# Tuning a minibinder against a DUF4329 domain-containing protein

The target is a DUF4329 domain-containing protein, modelled with this sequence: MKIVSVILAAALGAGNPAWAQDTSELQLVKRVFDQLQPISISKNREYCGYIGRDAAGNVAFTKARRGRKGTCVPRDPDELAVVTASYHTHGAYSPNYVNELPSVEDMDGDEAEGIDGWVATPGGRLWYVDTQEMTIHLICDLGCLPADPAFVEGDTGEILPSYRYKALVQKIEEVGG

The starting minibinder, 68 residues long: QDDDDDDDDEYFTLLDNGGWLYRKKGYPIIYLTEEEFRELIRYMLENPDDDDFYDEFYKKHGLFDDDQ

Co-folded model of the target and the binder:
Amino acid sequence: MKIVSVILAAALGAGNPAWAQDTSELQLVKRVFDQLQPISISKNREYCGYIGRDAAGNVAFTKARRGRKGTCVPRDPDELAVVTASYHTHGAYSPNYVNELPSVEDMDGDEAEGIDGWVATPGGRLWYVDTQEMTIHLICDLGCLPADPAFVEGDTGEILPSYRYKALVQKIEEVGG
Amino acid sequence: QDDDDDDDDEYFTLLDNGGWLYRKKGYPIIYLTEEEFRELIRYMLENPDDDDFYDEFYKKHGLFDDDQ
């Protein structure tokens, strides 16, 4: 009778769809950044926190900590049952900063904590930091999130849909240099 | 001086129905609609040092303590 159910269970055990989990976390982080981007831009300060799950398994985020122009240190997420990622914003547009991409330090920090990351940029881009691959991925491009009305496209040159760690280092050196 | 207060144990849970739970250690859980979530977050971000907010917020939502 349940031979078909056994086959279905085996298929479920063989493939867990990462995009199903990414979808709920993505929905949450977009809502968080929808709220944070306007004040992050107007104050030119980073805001940061953690994303994870509560004891019931629902996605959750810690209240944002107000950081500084180019840095933000979230508090320990002691009340989350599981921490899956950090999140932060990059403040206002500046032609003097490479802030349309996650920094190398963003990747290093998330890796050191054993989590992934989400980054919002002044142009309204959303990036995902995958520390298992040490790769950043563009999740949605310009204007996806609220953006700085002063934003000028092109100061960072061509933005690719992903950068491995070494490629990101090279990109930042080329633009900064 | 910018002083982000430090003992903040606050977090928000997104529910499957699109609503939110607001949680703070030592306080009851508050259910928020999406609109209430947006208003609360915006108020908190614009008023980071408003300590009186929490007393009025919990009184307004009336979930516990002094409701007899």

Every structure and outcome here comes from computer prediction, not from a lab measurement.

## The binder's first strand and the acidic loop before it

The first mutant carries E10Q, Y11M and T13S, and the result is a predicted gain over the starting design. All three sit in the binder's first strand. Q10 gives up a salt bridge to target K63 but keeps the hydrogen bond between their backbones. M11, slimmer and more flexible than tyrosine, still lies against target A60, E79 and L80 but leaves T62. S13 keeps a hydrogen bond to target D54 and lets go of N58. These lost contacts don't explain the gain, and no single mutation can take the credit. All three carry forward as the running best.

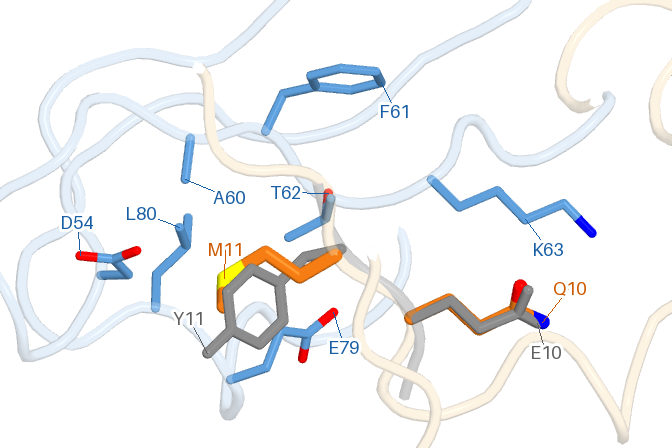
Y11M and E10Q near target A60, K63, E79 and L80, with old side chains in gray, new ones in orange and target residues in blue. Throughout, dashed lines are the polar contacts of just the one model drawn; some don't hold up in repeat predictions, and the text doesn't count them.

Adding D9K, R38K and L45A leaves the prediction about level. In the binder's loop, K9 replaces an acid lying near target D78 and E79 and forms a salt bridge with D78. In the first helix, K38 meets target Q35 as the arginine did, while the small A45 retains target I39 and Y47 but cannot reach L36. Better charge pairing may offset thinner packing. The running best stands.

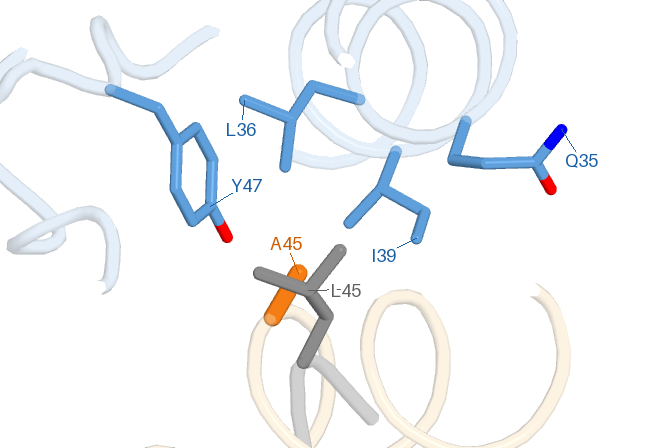
L45A beside target L36, I39 and Y47.

D5E with F12Y brings a predicted loss. Binder loop position 5 loses only a glancing contact with target R75, and Y12 keeps both the backbone hydrogen bond and the packing that phenylalanine had with target F61. The contacts offer little explanation, though tyrosine's hydroxyl may be costly to bury. Neither mutation is kept.

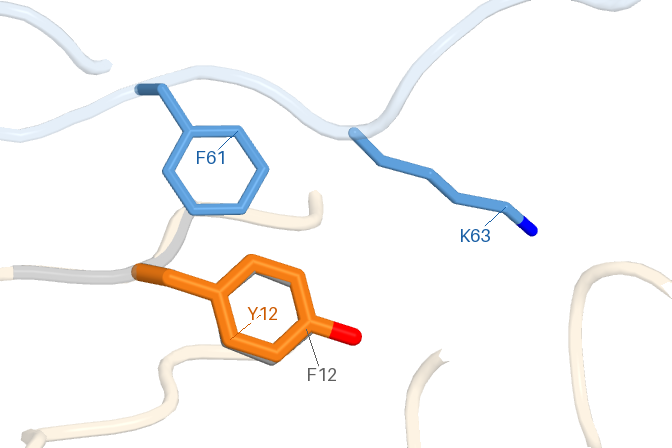
F12Y with target F61 and K63.

The next mutant pairs M11R with F12Y, for a large predicted loss. The binder can no longer be placed on the target with confidence, so there are no new contacts to read. In the running best, M11 rests against target A60, E79 and L80. Since the previous mutant still docks with F12Y, suspicion falls on the arginine, alone or in combination: its charge may suit this partly hydrophobic patch poorly, despite the nearby glutamate.

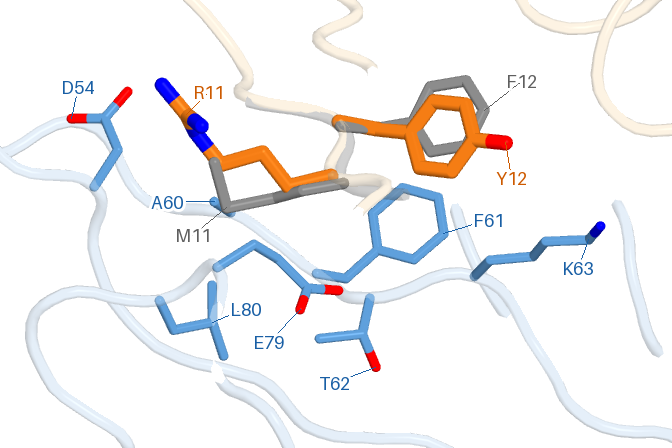
M11R and F12Y, shown with target A60, F61, E79 and L80.

## The first helix and the neighbouring strands

F37N and M44I, both in the binder's first helix, make no appreciable difference to the prediction. N37 loses the phenylalanine's contact with target F61, while I44 leans on target K63 as methionine did. Binder F12 now also reaches K63, which may compensate. The ring at position 37 looks dispensable in this combination, but the running best is unchanged.

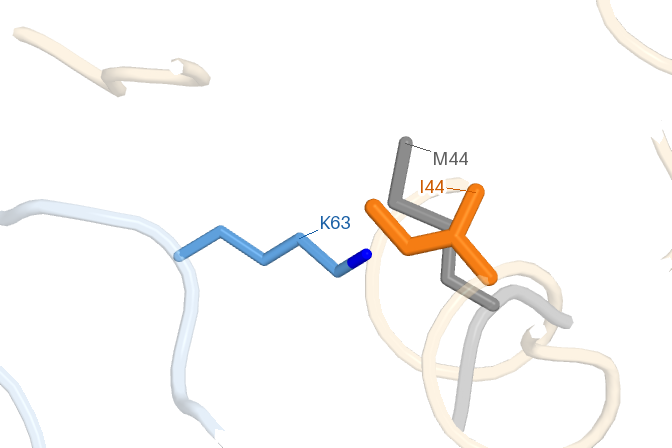
M44I next to target K63.

With L14R, W20Y and L45M, the design takes a large predicted loss. Binder R14 keeps the leucine's backbone hydrogen bond to target V59 but brings a positive charge up to target R31. On the second strand, tryptophan covered target L28, R31 and F61, whereas the smaller Y20 only grazes L28 and R31. Binder M45 preserves the leucine's contacts and adds target K63. Repulsion and reduced packing around R31 are plausible causes, though they cannot be separated here.

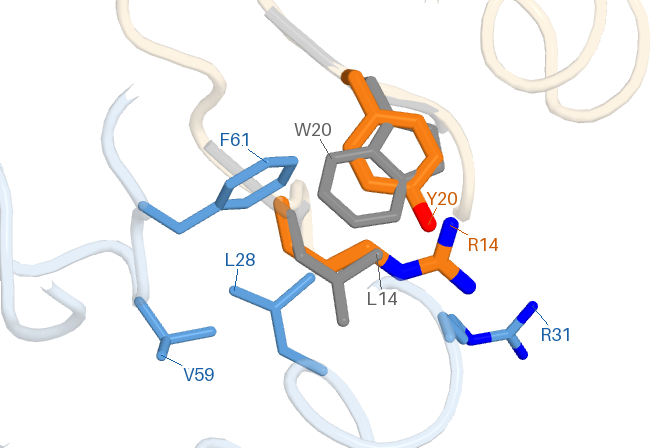
L14R and W20Y among target L28, R31, V59 and F61.

Combining D4G, L15Y and F37Y gives a predicted loss. Binder loop residue D4 had a hydrogen bond involving the backbone with target R75, and this disappears with glycine. Position 15, in the first strand, merely brushes target N58 before and after. Y37 stays on target F61 and adds a hydrogen bond to Q35, a reminder that a new bond need not make a better design. A loosened loop is one possible cause.

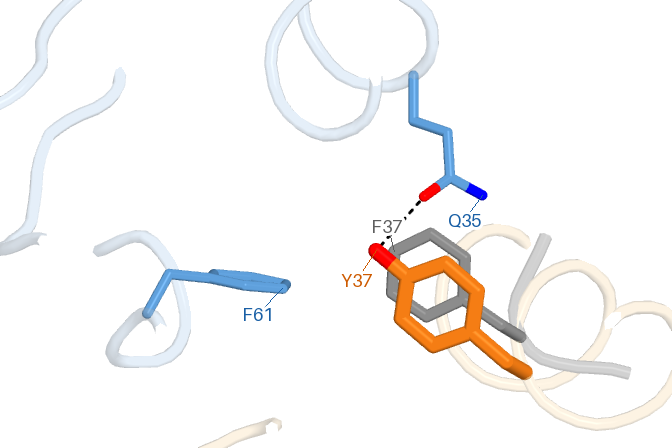
F37Y alongside target Q35 and F61.

D4F plus F37L also comes out as a predicted loss. Binder F4 drops the hydrogen bond to target R75, and L37 falls out of contact with target F61. The F37N mutant gave up that same F61 contact without an overall penalty, so the evidence leans toward position 4, although each mutant has other changes. The first mutant remains the running best.

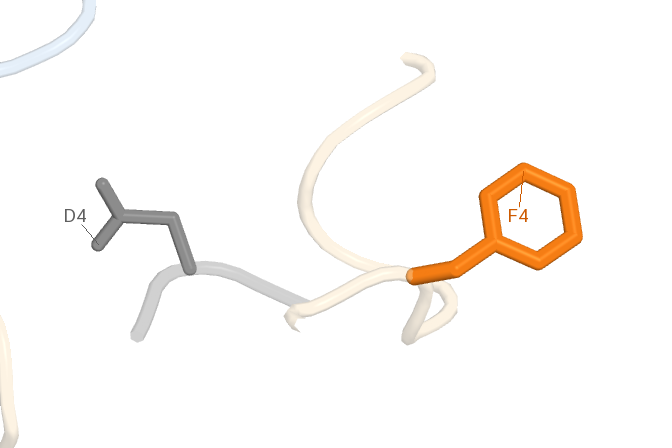
D4F, with the old binder laid onto the new pose and no target residue near enough to draw.

The mutant with D7H, F12Y and L14S shows a large predicted loss. H7 removes a salt bridge from the binder's loop to target K63. S14 keeps the backbone pairing with target V59 and hydrogen bonds to R31, but it lacks the leucine's packing against target L28, R31 and V59. Y12 holds on to target F61. Both polar replacements for binder L14 have now accompanied large losses, which suggests a need for a hydrophobic side chain, though the other mutations may contribute.

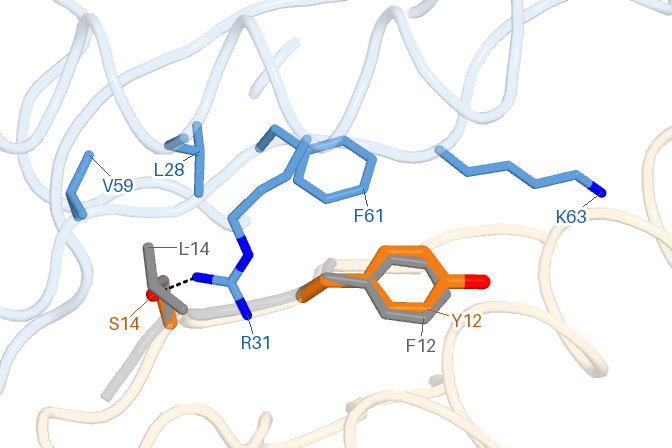
L14S and F12Y with target L28, R31, V59, F61 and K63.

## Around target Q35 and K63

R42T and M44Q, in the binder's first helix, produce a predicted gain. R42 had no lasting contact with the target, and T42 just skims Q35. Q44 lies against target K63 as methionine did, and binder F12 picks up K63 too. A polar amide may be a better neighbour for lysine, but the contact changes are modest and neither mutation is tested alone. Both join E10Q, Y11M and T13S in the new running best.

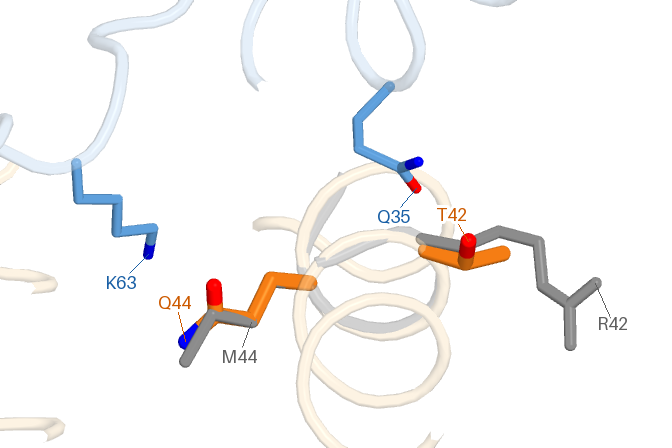
M44Q and R42T near target K63 and Q35.

On that background, Q10H, I41T and Q44G lead to a large predicted loss. Binder H10 preserves the backbone pairing with target K63 and T41 still meets target Q35, but G44 hardly reaches K63. The helix appears to shift: binder L45 leaves target L36 and I39, while binder T42 and E46 move onto I39. Glycine and threonine both tend to weaken helices, which could account for the rearrangement.

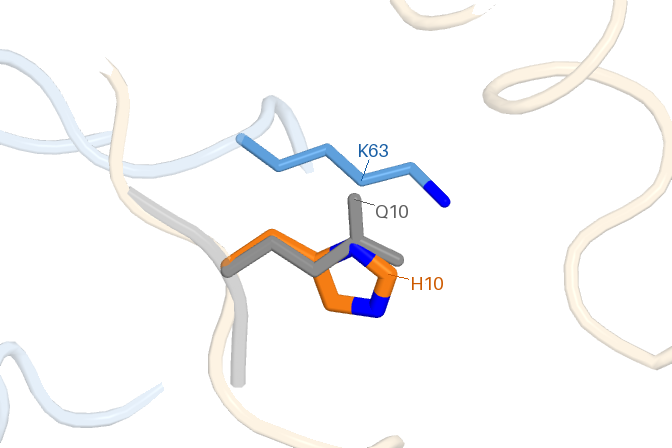
Q10H beside target K63.

## The rim and the surface around target F61

For D4T, R23H and E34K, the predicted outcome is essentially unchanged. In this running best, binder D4 only brushes target R65, so T4 has little to lose. Position 23, on the second strand, trades a faint contact with target E79 for one with D54. In the first helix, K34 turns a salt bridge with target R31 into a meeting of like charges, while the backbone of binder G18 gains a hydrogen bond to R31. Either the bridge matters little or its loss is offset. None of these is kept.

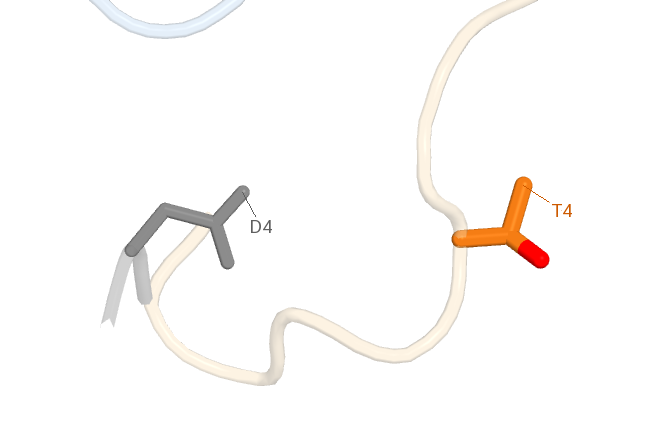
D4T, with the old binder superimposed on the new pose and no target residue within drawing distance.

Together, M11F, F12L and F37I cause a large predicted loss. The rigid F11 keeps target E79 and L80 but loses methionine's contacts with D54 and A60. L12 retains its backbone pairing and packing with target F61 but no longer reaches K63, and I37 parts from target Q35 and F61. Packing thins at all three binder positions, so the damage may be cumulative.

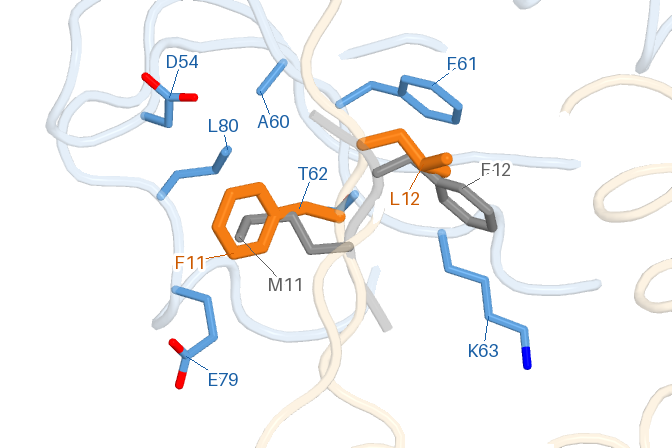
M11F and F12L with target D54, A60, F61, K63, E79 and L80.

D4N and I41F amount to neither a predicted gain nor a loss. Binder N4 sheds a slight contact with target R65. Where the helix's isoleucine met only target Q35, the larger F41 also reaches V32, L36, F61 and A64, and binder T42 gains a hydrogen bond to Q35. There seems to be room for a ring, but the contacts don't explain why filling it brings no benefit. The running best stays.

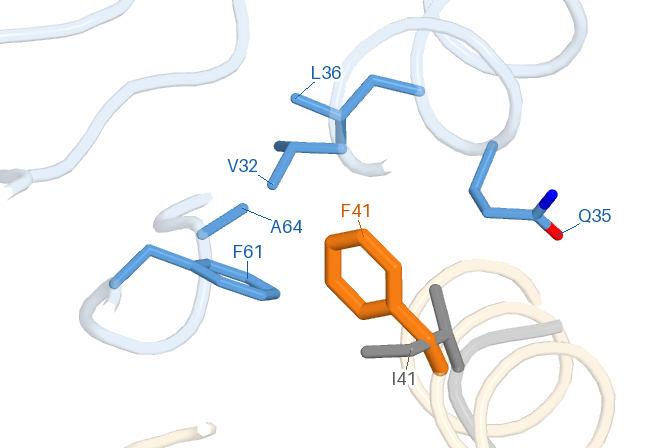
I41F among target V32, Q35, L36, F61 and A64.

## The acidic loop and the second strand

D8R with R38K is about neutral in the prediction. Reversing the charge at binder position 8 removes salt bridges to target K63 and R75, although neighbouring D7 now settles against K63. In the helix, K38 touches target Q35 more lightly than arginine did. A loop this rich in aspartate may be able to offer one in place of another. Neither mutation carries forward.

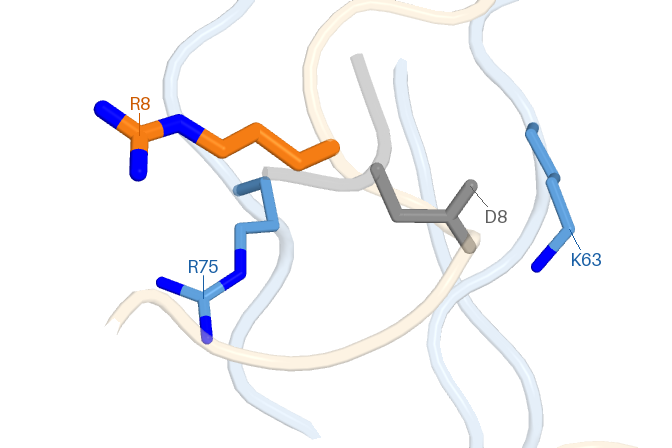
D8R with target K63 and R75.

D5Q and W20F leave the predicted result much as it was. Binder position 5 has no stable partner on the target either way. F20 loses tryptophan's contact with target F61 but stays against L28 and R31, and the backbone of binder G18 gains a hydrogen bond to R31. A smaller ring therefore seems adequate here. The tyrosine tried earlier made only light contact, but it came with L14R, so its own effect is unclear. The running best holds.

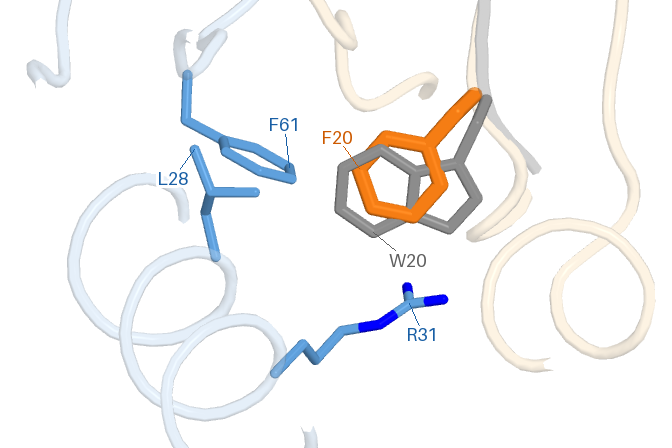
W20F beside target L28, R31 and F61.

## The whole interface

The overall best design carries E10Q, Y11M, T13S, R42T and M44Q. It is a predicted gain over the start, with a confidently modelled interface.

Its sequence: QDDDDDDDDQMFSLLDNGGWLYRKKGYPIIYLTEEEFRELITYQLENPDDDDFYDEFYKKHGLFDDDQ

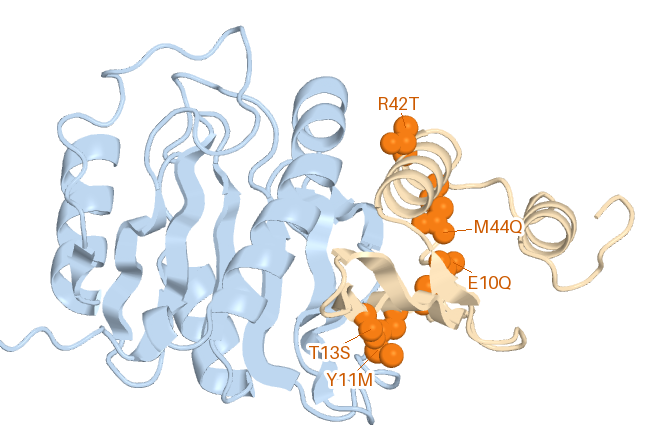
The whole final complex, with the target in pale blue, the binder in pale orange and side chains that differ from the start as orange spheres.

The predictions favor a binder strand that pairs with the target's backbone, with binder positions 10, 12 and 14 bonded to target K63, F61 and V59. That pairing survives in several losing mutants, so side chains appear to matter too. The favored set is glutamine at 10, flexible methionine at 11 against target A60 and L80, phenylalanine at 12, a small hydroxyl at 13 for target D54, and leucine at 14 against target L28. Every mutant that replaces binder M11, F12 or L14 is a predicted loss, though always with other mutations present.

Around that strand, the predictions favor tryptophan or phenylalanine at binder position 20, over target L28 and R31. They also favor a first helix that presents a sizeable hydrophobic residue at 41, threonine at 42 together with glutamine at 44, and leucine at 45 against target L36, I39 and Y47. Charge reversals at binder positions 8, 9 and 34 are tolerated in the combinations tried, so those salt bridges look secondary.

The binder changes to avoid, on this predicted evidence, are arginine or phenylalanine at 11, tyrosine or leucine at 12, polar or positive side chains at 14, and helix-weakening combinations such as threonine at 41 with glycine at 44.